The target is an HTH asnC-type domain-containing protein from Bacillota.

Target sequence: MKIDEVDMRILHELQTDSRLSIRELSKRVNLSPPSVTERVRRLEEHNIIEGYTIRLNKKKLGCAIDCIVEVTMKDGQYETFKEFMKNYEYSEWCYRIAGAACFIVKLSVPSLADIEHFINAISSYALTETSIVFSQVDVNDRIINLL

Starting minibinder sequence: GKKMLIKSVRRLQRENAGSKFAAFVLNILYQVAVAVAGPNVGNYSVEEFENMLIVLPTMMKQFGSRLSDEIKATIQRVYDATEEEREKQKKADQ

Computed backbone of the complex, before any changes:
Amino acid sequence: MKIDEVDMRILHELQTDSRLSIRELSKRVNLSPPSVTERVRRLEEHNIIEGYTIRLNKKKLGCAIDCIVEVTMKDGQYETFKEFMKNYEYSEWCYRIAGAACFIVKLSVPSLADIEHFINAISSYALTETSIVFSQVDVNDRIINLL
Amino acid sequence: GKKMLIKSVRRLQRENAGSKFAAFVLNILYQVAVAVAGPNVGNYSVEEFENMLIVLPTMMKQFGSRLSDEIKATIQRVYDATEEEREKQKKADQ
């Protein structure tokens, strides 16, 4: 799919505020509502827009402790770990990585006991190194502005 | 002083190497001790110290009955040092 300059403007507006109505978006990009509707649908169909979500303040929801865990498989049980992560309620993200560790994951938990439980739950097949997160640096995803 | 905090936690890690639970707690404690008593303490923000001050009381609340008195005392010493550094950083920010 080719993405033209109008598509880029639509993506920029939605990246700033995805709650914009088609009518509001139409005003901002100077197109009719039917034209904007069709462009947004095409961007979604081609997975340029992968979905719409919200960002949560997990501290205010009771998950006051963030950690990053490097996970190394003892016996090659990669699929077992992937399935565990899909079902673990405090996982924020999970990446398979190159290097000494096999995965790097971020957890947002209510307590250290939840981290202990995570480590214990996988300890029969994985080694872990846990880093407590002191803060998050907010970096802006501005790729649309650069294109 | 603060040099003694890091050494104290390292000693406790060696003394408790046979306990997976104690090792877990002391590893987290070590990370905070290095932050507040190490050479990079001046590079942390007030917010970062406040987040450290959330982690440390959780150790006592969640794990206190499973920890030796010496580990609990060391947690308190790291907490006190973290609070001191937060106050220093608040003054520096004014």

All structures and binding outcomes here come from computation, not from measurement.

Problem: Is the binder variant with Phe24→Lys and Thr58→Phe predicted to be worse at binding the target than the starting design?

Solution: Yes, it is predicted to be worse. In the starting binder, Phe24 on helix 2 lies against target Ile115, Glu116 and Ile119, while Thr58 on helix 3 meets target Ile65, Ser111 and Leu112. The variant cannot be placed reliably on the target. Lysine may suit the isoleucines poorly, or phenylalanine may crowd its neighbours, but the effects cannot be separated. Neither mutation is kept.

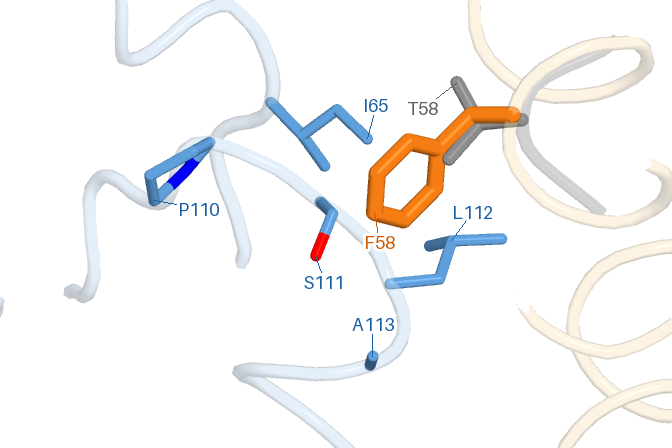
Thr58→Phe, with the variant laid onto the starting pose, near target Ile65, Ser111 and Leu112 (old side chain gray, new one orange, target residues blue). Here and below, any dashes link polar atoms that lie close in one sampled model; only those that persist from model to model count as bonds in the text.

Problem: State how Ser65→Pro alters the modelled interaction between binder and target.

Solution: It leaves the modelled interaction about the same. Neither residue at this helix 3 position keeps a contact with the target. Nearby, binder Gln62 trades its packing against target Ser111 for a hydrogen bond to the backbone of Ala113. Proline often disrupts helices, but seems tolerated here. The starting design stays.

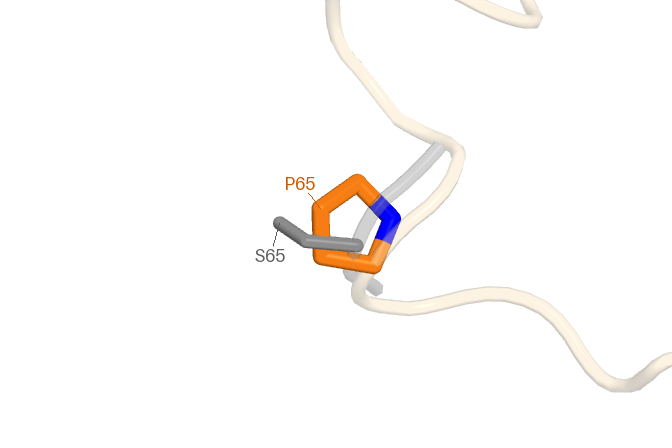
Ser65→Pro in the binder, with no target residue close enough to draw.

Problem: Indicate whether Glu48→Asp with Ile54→Leu raises, lowers or preserves predicted binding.

Solution: The pair lowers predicted binding. On binder helix 3, Glu48 rests against target Phe134 and Ser135 and hydrogen-bonds to the serine, whereas Ile54 only grazes target Lys59 and Ala64. No dependable bound structure emerges for the variant. Aspartate's shorter reach may matter, though this pair alone cannot show which mutation is responsible. Both are dropped.

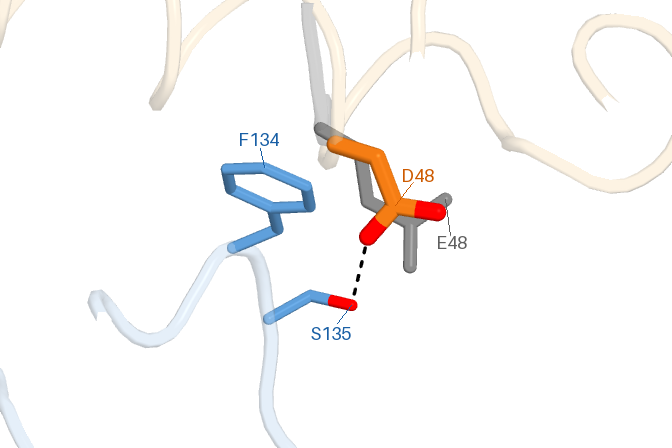
Glu48→Asp beside target Phe134 and Ser135.

Problem: What consequence do Asn27→Asp and Val32→Ile have for computed binding?

Solution: Computed binding becomes stronger. Both positions are on binder helix 2. Residue 27 only brushes target Thr130, before and after, but Ile32 settles against target Phe134, which valine hardly reaches. Elsewhere, packing is lost between binder Ile28 and target Leu112, and between binder Thr58 and target Ile65. Isoleucine's extra carbon plausibly covers the aromatic ring better, although neither mutation is tested alone. Both are carried forward.

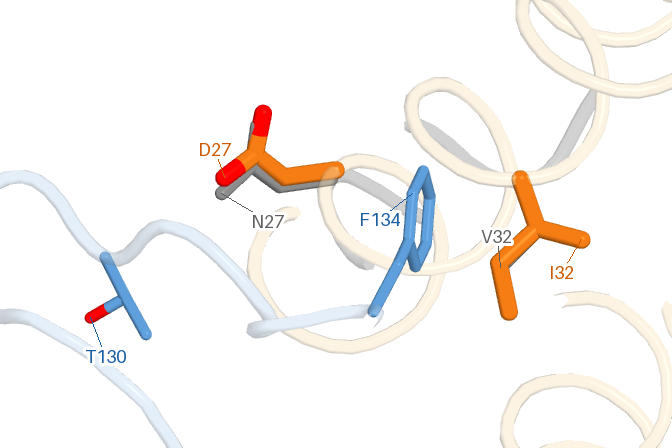
Val32→Ile and Asn27→Asp with target Thr130 and Phe134.

Problem: Is the Thr58→Asp variant expected to bind more tightly than the best design so far?

Solution: Yes, it is expected to bind far more tightly. Binder Thr58 has only glancing contact with target Ile65 and Leu112. Asp58 sits against target Ile65 and Ser111 and hydrogen-bonds to the backbone of Leu112. That leucine lies at the start of a target helix, where free backbone NH groups welcome a carboxylate, which probably explains the gain. Binder Gln62 also gains contact with target Ala113, and binder Phe63 with target Glu116. Asp58 is kept.

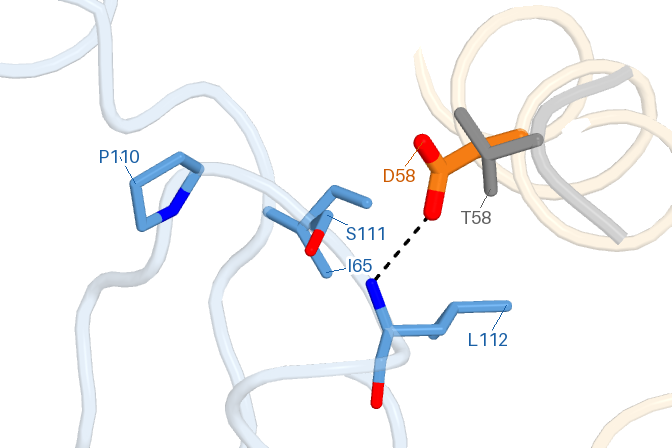
Thr58→Asp among target Ile65, Pro110, Ser111 and Leu112.

Problem: In which direction does predicted affinity move with Glu48→Asp alone?

Solution: Predicted affinity moves downward. Binder Asp48 retains the contact with target Phe134 and the hydrogen bond to Ser135, but loses glutamate's packing against that serine, which binder Glu47 now takes up. The charge is unchanged, so the likely cost is reach: a side chain one carbon shorter fits this target loop less closely. Glu48 stays.

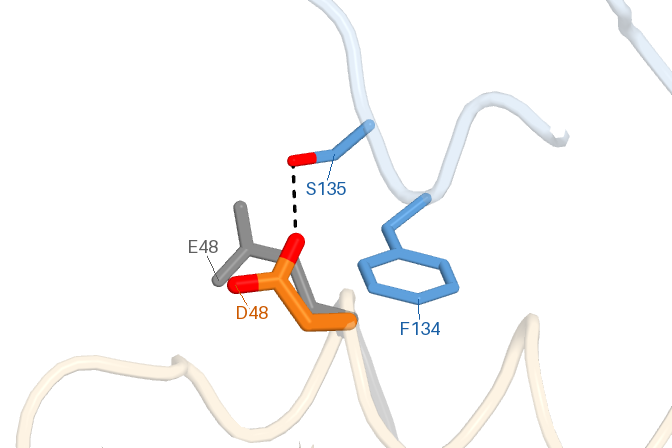
Glu48→Asp next to target Phe134 and Ser135.

Problem: Is the variant with Ala22→Leu and Glu83→Gln a worse predicted binder than the best design so far?

Solution: No, it is predicted to be roughly equivalent. Binder positions 22, on helix 2, and 83, on helix 4, make no lasting target contact in either form. The added bulk and the lost charge presumably lie too far from the interface to matter. Neither mutation is retained.

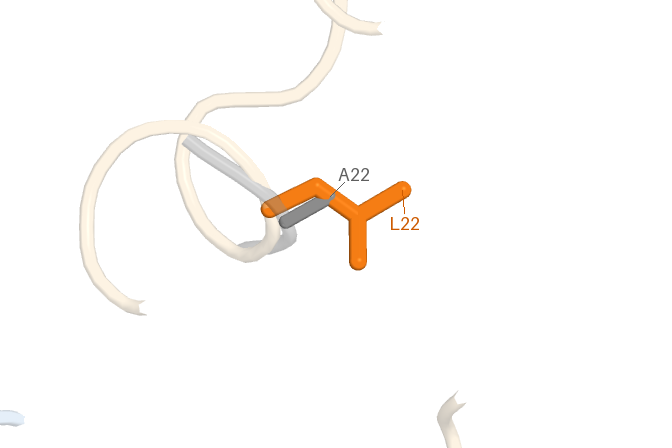
Ala22→Leu in the binder, with no target residue near enough to show.

Problem: State how Phe63→Tyr alters the computed interaction with the target.

Solution: The computed interaction is diminished. Phe63, on binder helix 3, covers target Leu112, Ala113 and Glu116. Tyrosine contacts only the glutamate, to which it adds a hydrogen bond. Target Glu116 meanwhile loses its salt bridge with binder Arg66 and its contact with binder Phe21, although binder Phe24 gains target Leu112. The hydroxyl appears to win its bond at the expense of more valuable interactions. Phe63 stays.

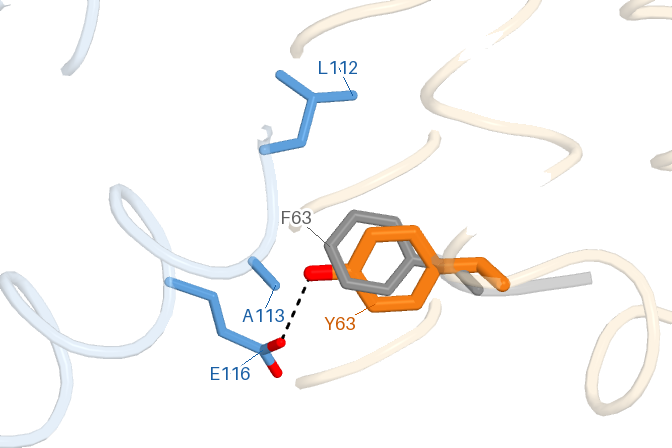
Phe63→Tyr with target Leu112, Ala113 and Glu116.

Problem: Indicate whether Phe24→Asp with Met59→Arg raises, lowers or preserves modelled binding.

Solution: The pair lowers modelled binding sharply. Binder Phe24 normally lies on target Ile115, Glu116 and Ile119, and Met59, on binder helix 3, lies on target Leu112. The variant has no trustworthy placement from which to read new contacts. Both mutations bring charge to a largely hydrophobic patch, and aspartate could also repel target Glu116, so either or both may be responsible. Both are discarded.

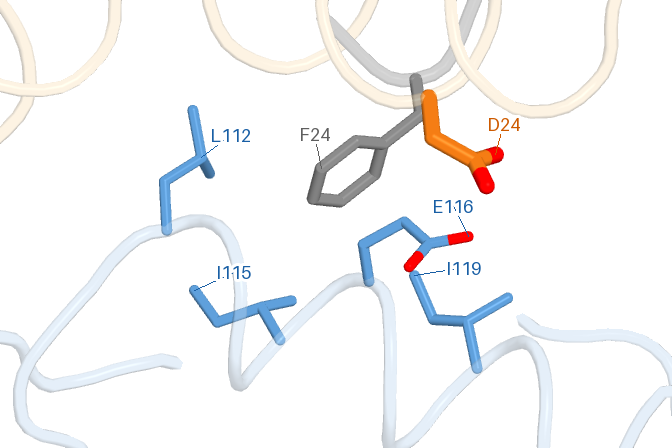
Phe24→Asp with target Leu112, Ile115, Glu116 and Ile119.

Problem: What do Phe21→Ile and Gln62→Glu together do to predicted binding?

Solution: Predicted binding becomes weaker. Both binder positions keep their partners: residue 21 on helix 2 still meets target Glu116, and residue 62 on helix 3 still meets target Ser111 and Ala113. However, binder Arg66 loses its salt bridge to target Glu116, while binder Phe24 picks up target Leu112. The new carboxylate might distract the arginine, or the missing ring might support the glutamate's position. Neither explanation is isolated, and neither mutation is kept.

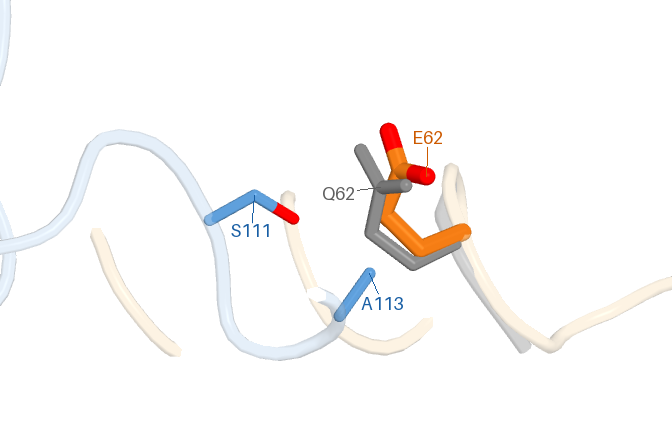
Gln62→Glu beside target Ser111 and Ala113.

Problem: Is the Val55→Asn variant expected to bind more tightly than the best design so far?

Solution: No, its expected binding is weaker. Val55, on binder helix 3, nestles against target Ile65 and Leu112. Asparagine only skims these residues and target Ile132. Their hydrocarbon side chains offer an amide no hydrogen bonds, so the mutation probably gives up hydrophobic packing for nothing in return. Val55 stays.

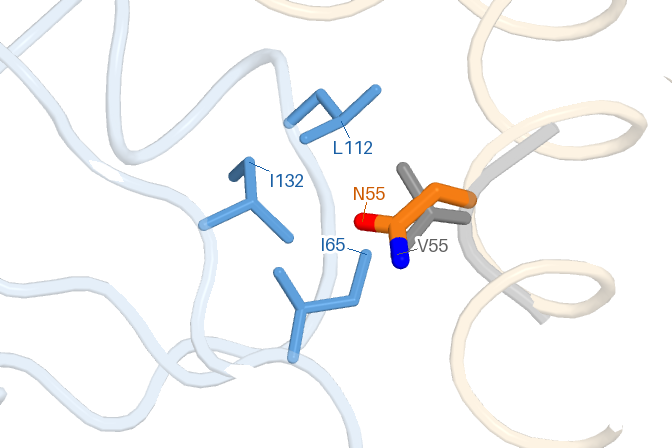
Val55→Asn among target Ile65, Leu112 and Ile132.

Problem: Which way does computed affinity move with Val36→Ala and Pro57→Ala?

Solution: Computed affinity moves upward. Neither binder position, 36 on helix 2 or 57 on helix 3, holds a target contact before or after, so the contacts do not explain the gain. Alanine favors helices more than valine or proline does and may steady the binding helices, but the share of each mutation is unknown. Both are carried forward.

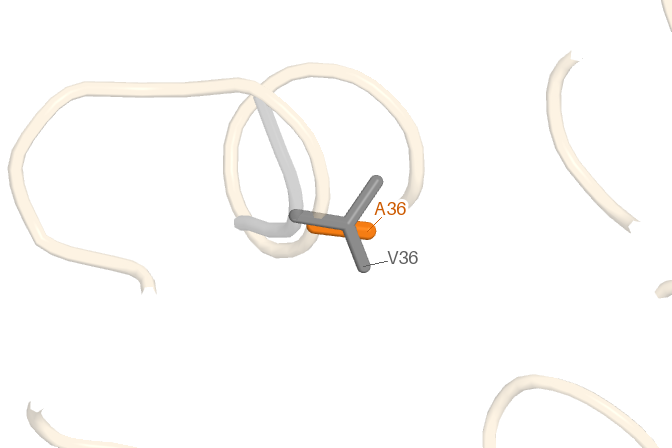
Val36→Ala in the binder, with no target residue within drawing range.

Problem: Is the variant with Ala22→Leu and Ile54→Leu predicted to bind worse than the best design so far?

Solution: No, its predicted binding is about equal. Binder residue 22 again stays clear of the target. On binder helix 3, Leu54 leans against target Ala64 and Ile65, which isoleucine only grazes, yet the closer fit brings no evident benefit. Neither mutation is adopted.

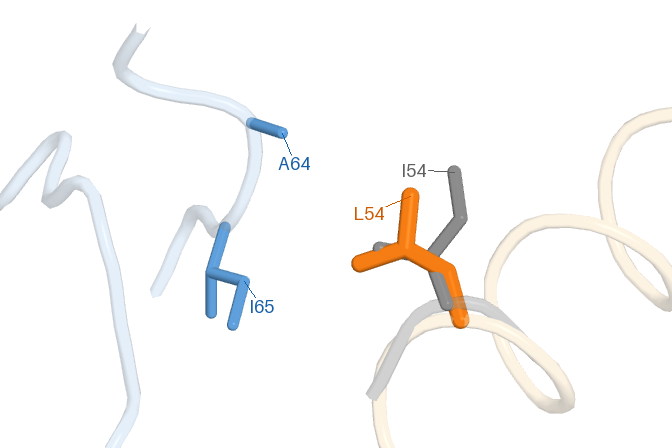
Ile54→Leu beside target Ala64 and Ile65.

Problem: State how Tyr30→Leu with Ile54→Leu alters the modelled interaction.

Solution: The modelled interaction is essentially unaltered. Position 30 on binder helix 2 has no persistent target contact as either residue. Binder Leu54 again reaches target Ala64 and Ile65, while binder Val55 loses its hold on that isoleucine, so one hydrophobic contact may simply replace another. The best design so far is unchanged.

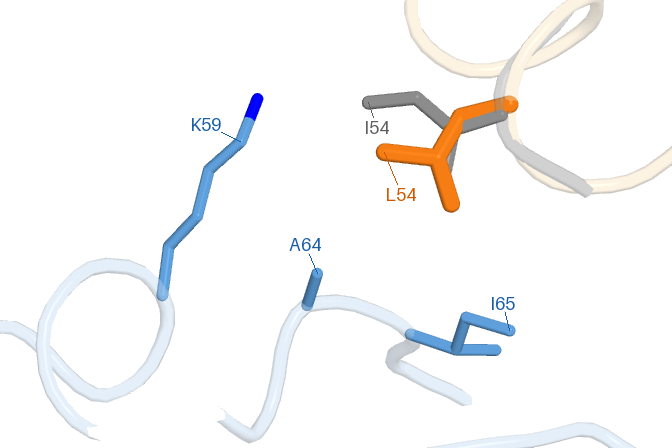
Ile54→Leu with target Lys59, Ala64 and Ile65.

Problem: Indicate whether Ile54→Leu by itself raises, lowers or preserves predicted binding.

Solution: It preserves predicted binding. Leucine once more turns a light touch on target Ala64 and Ile65 into real packing, this time with no loss elsewhere. That suggests the extra contact is worth little, and that the two isomers serve about equally well. The binder keeps Ile54.

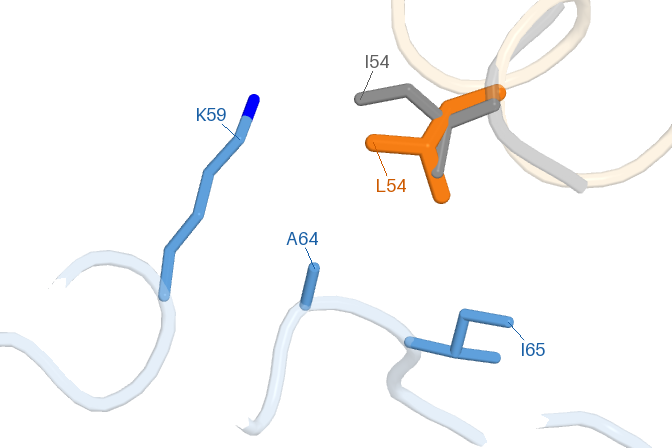
Ile54→Leu near target Lys59, Ala64 and Ile65.

Problem: What consequence does Phe24→His have for expected binding?

Solution: Expected binding becomes weaker. Binder Phe24 spans target Ile115, Glu116 and Ile119, but histidine holds only Ile119. A smaller, more polar ring seems unable to cover this face of the target helix. That reading also fits the lysine and aspartate variants at this position, though each includes another mutation. Phe24 stays.

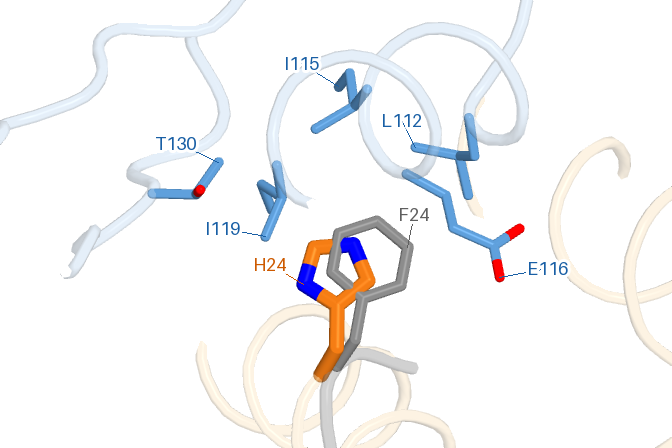
Phe24→His with target residues including Ile115, Glu116 and Ile119.

Problem: Is the Arg66→His variant predicted to bind more tightly than the best design so far?

Solution: No, predicted binding is weaker. Arg66, on binder helix 3, forms a salt bridge with target Glu116, whereas histidine makes no stable target contact. It is probably too short, and too seldom charged, to substitute. The same bridge disappears in the Phe63→Tyr variant and in the one with Phe21→Ile and Gln62→Glu, which supports its importance. Arg66 stays.

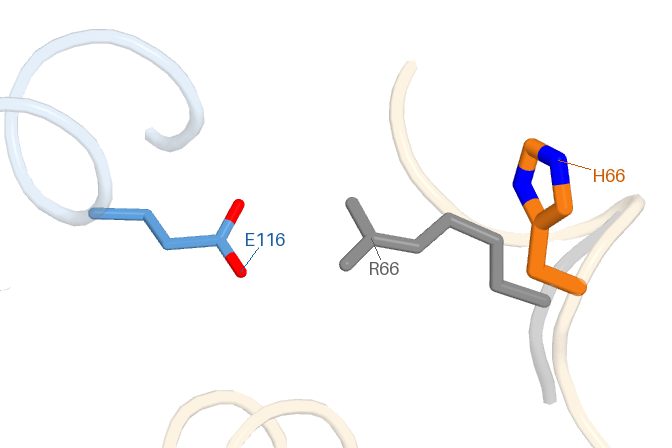
Arg66→His with target Glu116.

The best design overall carries Asn27→Asp, Val32→Ile, Val36→Ala, Pro57→Ala and Thr58→Asp. It is predicted to bind far better than the starting design, and its interface is modelled with confidence.

Final sequence: GKKMLIKSVRRLQRENAGSKFAAFVLDILYQIAVAAAGPNVGNYSVEEFENMLIVLADMMKQFGSRLSDEIKATIQRVYDATEEEREKQKKADQ

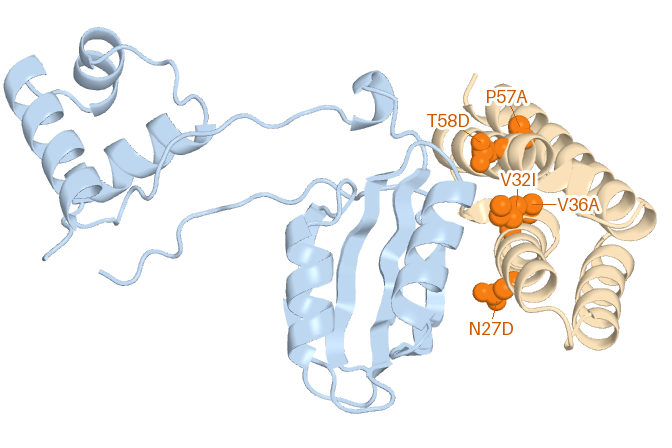
The whole final complex, with the target in pale blue, the binder in pale orange and the side chains that differ from the start as orange spheres.

The predictions favor a binder that covers the target's hydrophobic surface with nonpolar side chains. Binder Phe24 lies over target Ile115 and Ile119, binder Val55, Met59 and Phe63 surround target Leu112, and binder Ile28 meets target Ile132. Target Phe134 is enclosed by binder Ile32, Ala35, Tyr44 and Met52.

They also favor polar groups of the proper reach: aspartate at binder position 58 for the backbone of target Leu112, the clearest gain from a single mutation; glutamate at 48 for target Ser135; and arginine at 66 for target Glu116. The binder's Gln31 and Asn51, never varied, hydrogen-bond to the target backbone, the former at Thr130 and Ile132 and the latter at Phe134. Away from the contacts, alanines at binder positions 36 and 57 are favored as a pair.

The predictions argue against polar replacements at binder positions 24 and 55, a hydroxyl on the ring at 63, a shorter acid at 48, and changes that cost the salt bridge to target Glu116.